Mutating a nanobody against phiCh1-VP20

The target was the virus protein phiCh1-VP20: MTDRDITEYEEQEWPIEEGETQSEIEYEFLNGGSMKYLVQDPETETIMSFIAPQMGEEEKTQSERQFELNRDSIVAPELTMERWRDLRTADQIGLTNEVSEAIGLDRVLGNAVDSRDHLPDELLPE

The starting nanobody, numbered sequentially like the target, was: QVQLQESGGGSVQAGGSLKLSCAASGRTLSIDIMSWFRQAPGQDREFVATIVRAGFAKYADSVKGRFTISRDNAKNTGYLQMNSLKPEDTAVYYCAAGTVDRERMYVDLDYWGQGTQVTVSS

This is the structural model for those sequences.
């Protein structure tokens, strides 16, 4: 058994450009309109603040938590509270889902990058 | 379903250390997050620390710098290392586990342990 030549590994082109923490999504609203959003990965501390459990305090509503994630992740066009409140509930949920995917929330949580469509039944919530 | 069992509680003098463990069994791959809470007599249960499967953590301000949460995913066990303990840390400590709802951006803590007593004396 011979040691592997590391040259092949080091000759690979680095596929990441400096500052590549942004992505583009396109979301289709229930009314059939669409918008492109430039999304920036939020700081990990921001994500952890949204998922840290709270007890004995006034809790943020679901809509408030969703807005804050989207506001902190969307660079353009700006998501104001007024624009957020104009959205139907299903669009608030749908946009949040698209942004969560774009920022790699599953990887931040530590979930495998395999498709959730193929999760064994024993992995599903009870 | 998931079952949680805490251990490692006890009595210690102020300035001392304890390490709590939370062993999870059952459908443990469904757990996104493990957390510790505590409750002193006559007070509401309060958040102490939380950790996701990837190892990122968040702490209550009252324990930052003194407590460290960790988890061993292979053993399905969470830990809370408590250093520089103060009498104010006296409480029953509970392990909790749950999932992150990505669409609604919140945590469902469905599973709780029975609690372990920590007593810090002067």
């Amino acid at each position: 058994m011979t040691d592997r030549d590391i040259t092949e590994y080091e000759e690979q082109e680095w596929p990441i450009e400096e500052g590549e923490t942004q992505s583009e999504i396109e979301y289709e609203f229930l009314n059939g309109g669409s918008m492109k959003y430039l999304v920036q990965d939020p700081e990990t501390e921001t994500i952890m603040s949204f998922i840290a459990p709270q007890m004995g305090e006034e809790e943020k509503t679901q809509s408030e938590r969703q807005f804050e994630l989207n506001r902190d992740s969307i660079v353009a066009p700006e998501l104001t509270m007024e624009r957020w409140r104009d959205l139907r509930t299903a669009d608030q949920i749908g946009l949040t889902n698209e942004v969560s995917e774009a920022i790699g929330l599953d990887r931040v949580l530590g979930n495998a990058v395999d498709s959730r469509d193929h999760l064994p039944d024993e992995l599903l919530p009870e | 379903q998931v079952q949680l069992q805490e251990s490692g509680g006890g009595s210690v003098q102020a300035g001392g250390s304890l390490k709590l463990s939370c062993a999870a069994s059952g459908r443990t791959l469904s757990i996104d997050i493990m957390s510790w809470f505590r409750q002193a007599p006559g007070q509401d249960r309060e958040f102490v620390a939380t950790i996701v499967r990837a190892g990122f953590a968040k702490y209550a301000d009252s324990v930052k710098g003194r407590f460290t949460i960790s988890r061993d995913n292979a053993k399905n066990t969470g830990y809370l290392q408590m250093n520089s303990l103060k009498p104010e840390d006296t409480a029953v400590y509970y392990c909790a586990a749950g999932t992150v709802d990505r669409e609604r951006m919140y945590v469902d803590l469905d599973y709780w342990g029975q609690g372990t007593q920590v007593t810090v004396s002067s």

All structures and changes in binding described here were computed, not measured.

A57G, in the nanobody's CDR2, left predicted binding essentially unchanged. Alanine only grazed the target's M48, as did glycine, so the methyl group seemed to contribute little. The starting design remained the baseline.

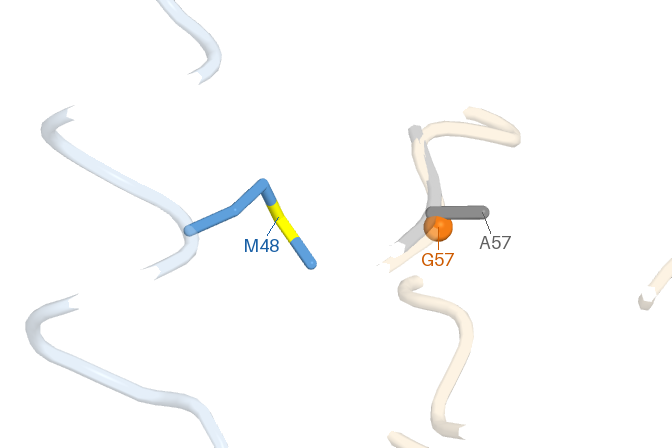
A57G beside the target's M48, with the old side chain in gray, the new one in orange and target residues in blue. Throughout, dashed lines are the polar contacts of just the one model drawn; the text goes by what most predictions agree on, which may be fewer bonds.

R27H, in CDR1, also made little difference to predicted binding and was not kept. Arginine had rested against the target's terminal E126, while histidine found no lasting partner, suggesting that this contact was dispensable.

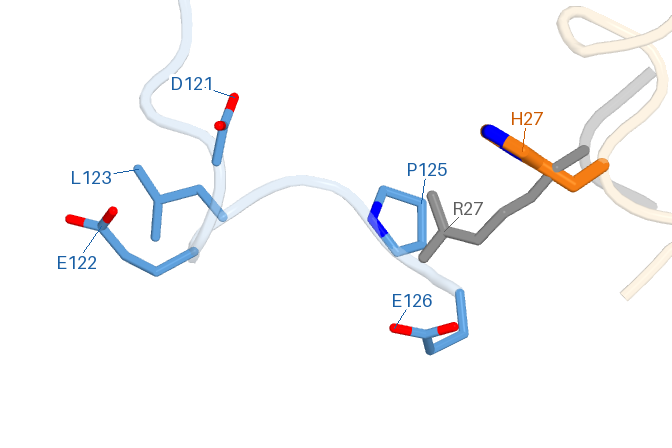
R27H with target residues D121, L123, P125 and E126.

V52T, in CDR2, was predicted to weaken binding. Threonine preserved valine's packing against the target's M48 and L109 and added a hydrogen bond to the backbone of V108. That bond may not have repaid the cost of placing a hydroxyl among hydrophobic side chains. The nanobody's R45 also lost contact with the target's M55.

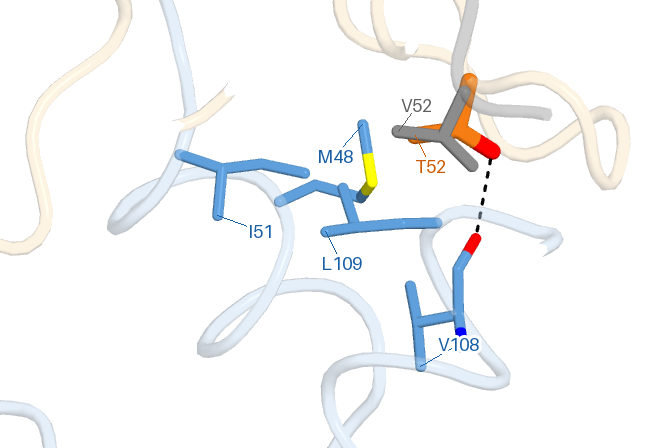
V52T among the target's M48, I51, V108 and L109.

With A54L, also in CDR2, the modelled interface deteriorated sharply. Alanine had formed a backbone-to-backbone hydrogen bond with the target's L109, but the variant could not be placed reliably on the target. With the two main chains so close, there was probably no room for leucine.

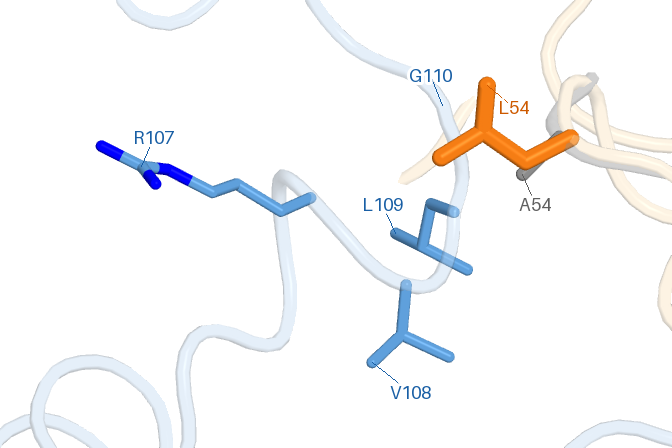
A54L laid onto the baseline pose, beside target residues R107 to G110.

R53W/R104K/Y106R was predicted to bind much worse. The nanobody adopted a different pose, in which its residue 53 gave up a backbone hydrogen bond with the target's L109 and lay against P53 and R65. In CDR3, K104 lost arginine's contact with the target's Q62, and residue 106 moved from the target's R65 to L123. No single mutation could be blamed.

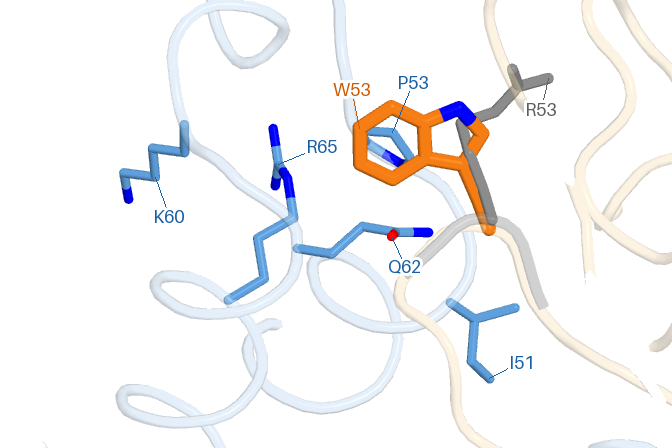
R53W near the target's P53, Q62 and R65, with the old binder laid onto the new pose.

D32N/A54L/R104L greatly reduced predicted binding. No reliable pose emerged, as with A54L alone, so that mutation could have been sufficient. The effects of changing CDR1's D32, which brushed the target's L109 and N111, and CDR3's R104 remained unknown.

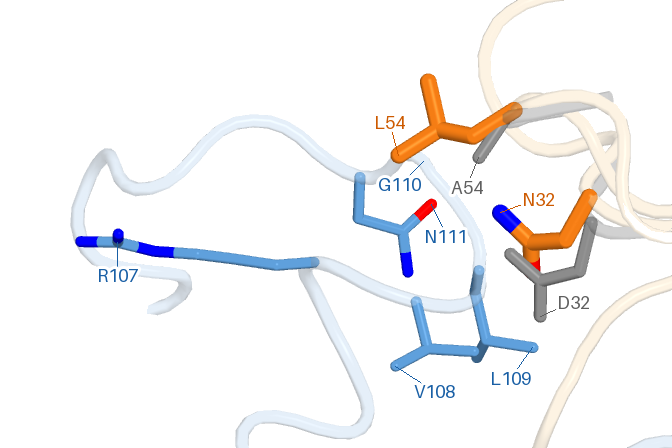
A54L and D32N laid onto the baseline pose, near target residues R107 to N111.

The predicted effect of R27K/R53F/R104S was negative. Neither K27 nor S104 held a steady target contact, and the nanobody again sat differently. Its F53 paired with the backbone of the target's I51 instead of L109 and packed against P53 and R65, echoing the earlier tryptophan.

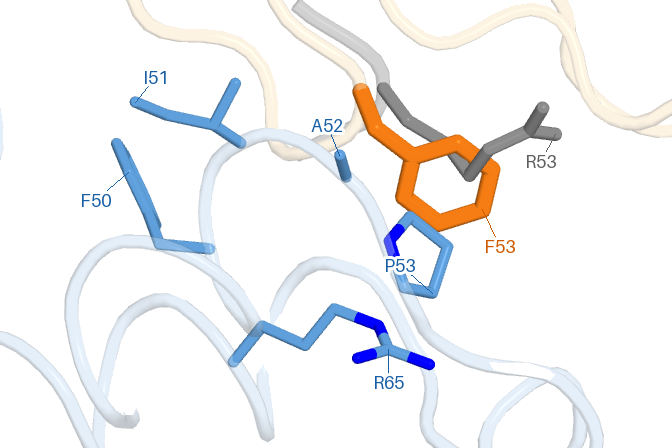
R53F near the target's I51, P53 and R65, with the old binder laid onto the new pose.

K58W, in CDR2, was predicted to weaken binding severely. Lysine had lain along the target's M48, S49 and A52, whereas tryptophan lost S49 and pressed against E45. A rigid, uncharged ring probably suited this acidic edge less well than a flexible, positive chain. Contacts also rearranged in CDR3, where R102 stopped packing against the target's D106.

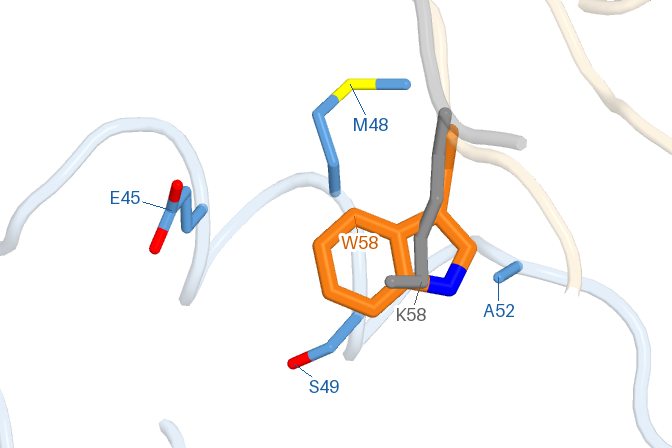
K58W with the target's E45, M48, S49 and A52.

L29S, in CDR1, improved predicted binding and became the new baseline. Leucine had no steady target contact and serine barely reached the target's R116, so direct contacts did not explain the gain. The smaller, polar residue may have let the loops settle differently. The nanobody's I33 now packed against the target's I51 and its K58 formed a salt bridge with E45, although some CDR3 contacts were lost.

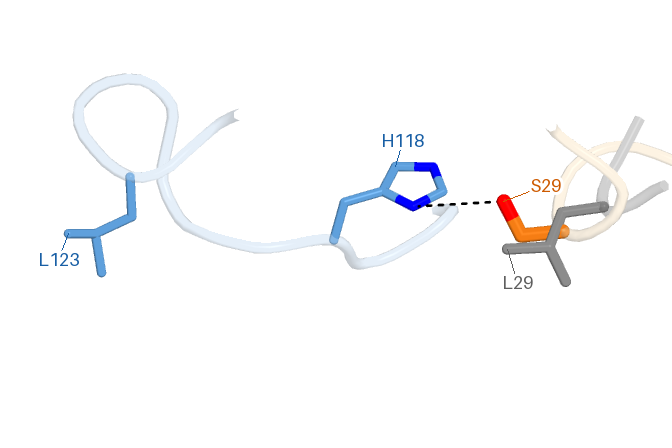
L29S with the target's H118 and L123.

S30H/F56Y/Y106I improved the modelled interface further, and all three mutations were carried forward. Residue 30, in CDR1, stayed clear of the target. In CDR2, tyrosine covered the same target patch as phenylalanine (T44, M48 and V108), while CDR3's residue 106 still leaned on the target's Q62. The new contacts arose elsewhere: the nanobody's F47, R102 and M105 gained contacts with the target's A52, N97 and I93, respectively. The credit could not be assigned to one mutation.

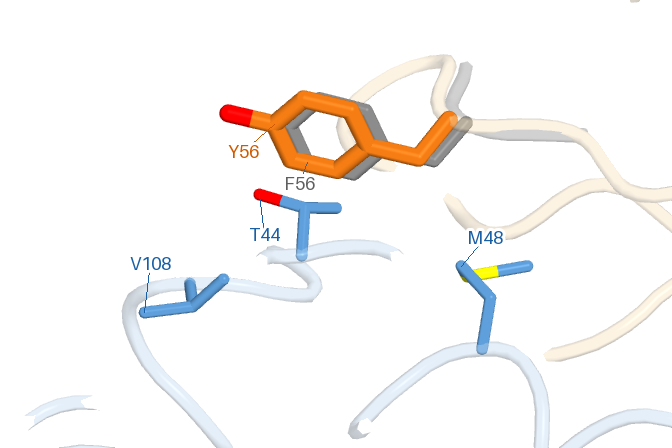
F56Y against the target's T44, M48 and V108.

S35N/R104S/I106K was predicted to bind far worse than this baseline. N35, in CDR1, gained a contact with the target's P53, and S104 retained a backbone hydrogen bond to Q66. However, K106 barely reached the Q62 that isoleucine had packed against, and the nanobody's D32 lost its hydrogen bond to the backbone of the target's A112. These losses may have contributed, but the mutations were not tested separately.

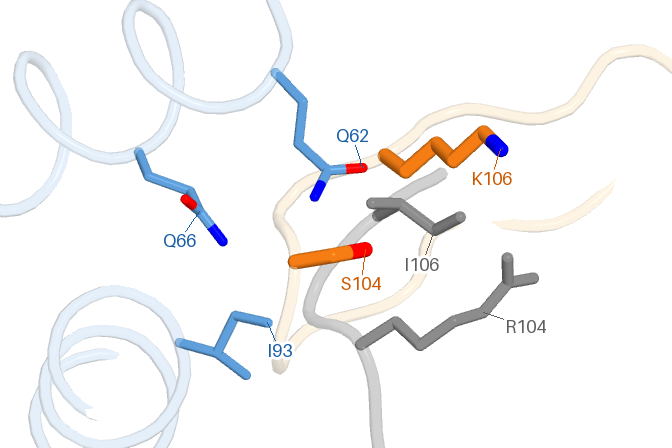
R104S and I106K with the target's Q62, Q66 and I93.

L109Y, in the nanobody's CDR3, reduced predicted binding. Leucine had only skimmed the target's P53, while tyrosine packed against it and hydrogen-bonded to the backbone of I51. Accommodating the ring may have disturbed other contacts, since the nanobody's D32 and R102 switched hydrogen-bond partners and its M105 stopped packing against the target's Q66.

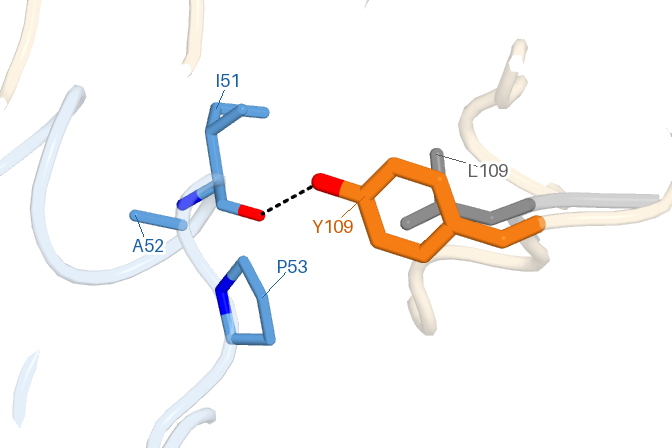
L109Y beside the target's I51, A52 and P53.

R102E/R104L/V107E, all in CDR3, had a strongly negative predicted effect. No credible pose was found. In the baseline, R102 had formed a salt bridge with the target's D106 and hydrogen bonds to N97, and V107 had packed against I51. Glutamates would put negative charge beside an aspartate and against a hydrophobic surface, either of which could be costly on this acidic target.

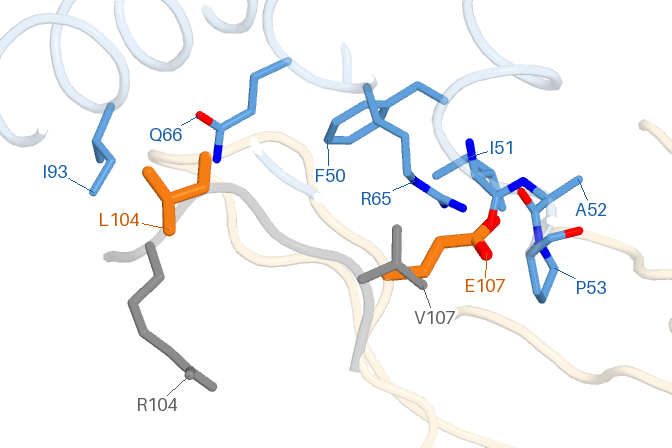
V107E and R104L laid onto the baseline pose, near the target's I51, R65, Q66 and I93.

Y56F/K58Y/M105F made the modelled interface deteriorate markedly. The pose shifted, though F56 kept tyrosine's contacts. Y58 could not form lysine's salt bridge with the target's E45, which the nanobody's K64 took up instead. In CDR3, methionine had touched the target's I93, T96 and N97, whereas phenylalanine lay toward F50, I51 and L69. The result fitted the earlier cost of a ring at position 58, but F105 may also have mattered.

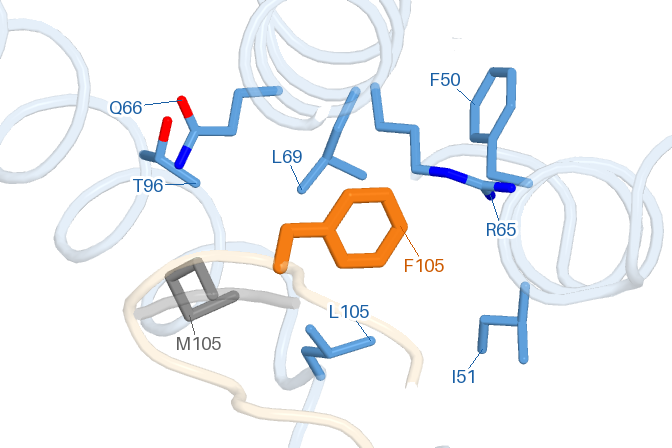
M105F among the target's F50, I51, R65, Q66, L69 and L105.

After S29N, predicted binding was about the same, and serine stayed. Serine had grazed the target's A112 and H118, and asparagine grazed A112 and D114. Either small polar residue appeared to suit this peripheral CDR1 position.

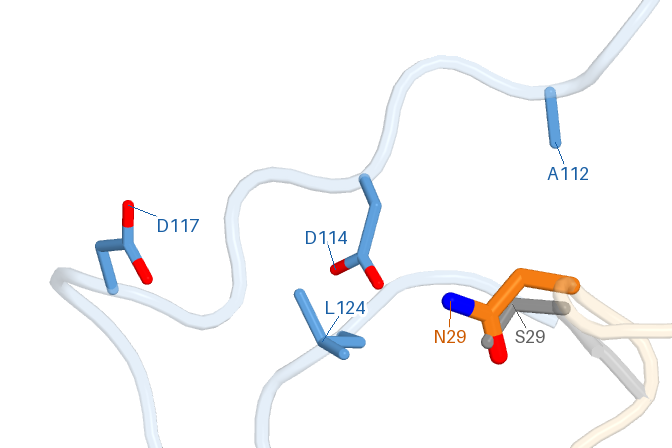
S29N with the target's A112, D114, D117 and L124.

H30S/R53W/R104K was predicted to weaken binding substantially. Residue 30 still made no steady contact, but the pose shifted. W53 retained only the target's G110, losing N111 and the backbone hydrogen bond with L109, and K104 lost the backbone hydrogen bond to Q66. As in the earlier variants with a ring at 53, position 104 had changed too, so their effects could not be separated.

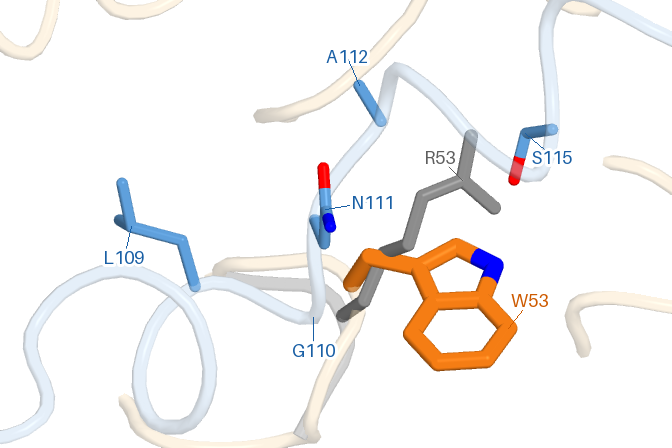
R53W beside the target's L109, G110, N111 and A112.

The best design overall carried L29S/S30H/F56Y/Y106I and was predicted to bind better than the start, with a confidently modelled interface: QVQLQESGGGSVQAGGSLKLSCAASGRTSHIDIMSWFRQAPGQDREFVATIVRAGYAKYADSVKGRFTISRDNAKNTGYLQMNSLKPEDTAVYYCAAGTVDRERMIVDLDYWGQGTQVTVSS

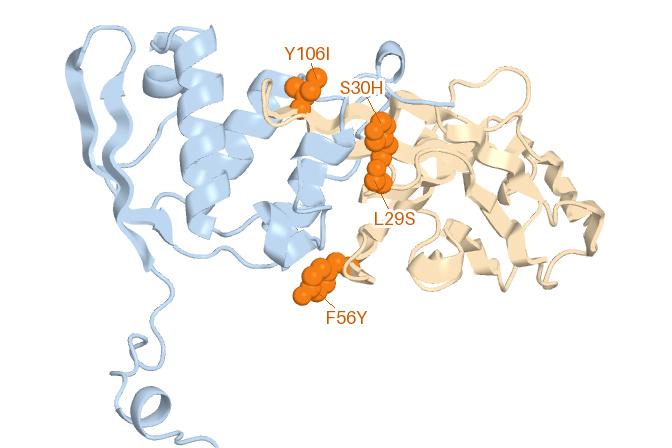
The final complex, with the target in pale blue, the nanobody in pale orange and side chains that differ from the start as orange spheres.

For this target, the predictions favored a close-fitting CDR2: hydrophobic V52 against the target's M48 and L109, an aromatic residue at 56 over T44, M48 and V108, and R53 and a small A54 pairing with the backbone of L109. The nanobody's F37 and F47 covered the target's P53, and its I33 and V107 supplied hydrophobic contact with I51. Positive side chains at nanobody positions 58 and 102 met the target's E45 and D106, while flexible M105 lay against I93 and T96. At the periphery, a small polar residue at 29 was preferred to leucine.

The predictions argued against a hydroxyl at nanobody position 52, bulk at 54, and rings at 58 or 109. Rings at 53, acidic residues at 102 and 107, and replacements for R104 also fared poorly, though only in combinations. An extra hydrogen bond did not by itself improve predicted binding, and the favored designs preserved the backbone pairing and hydrophobic fit already in place.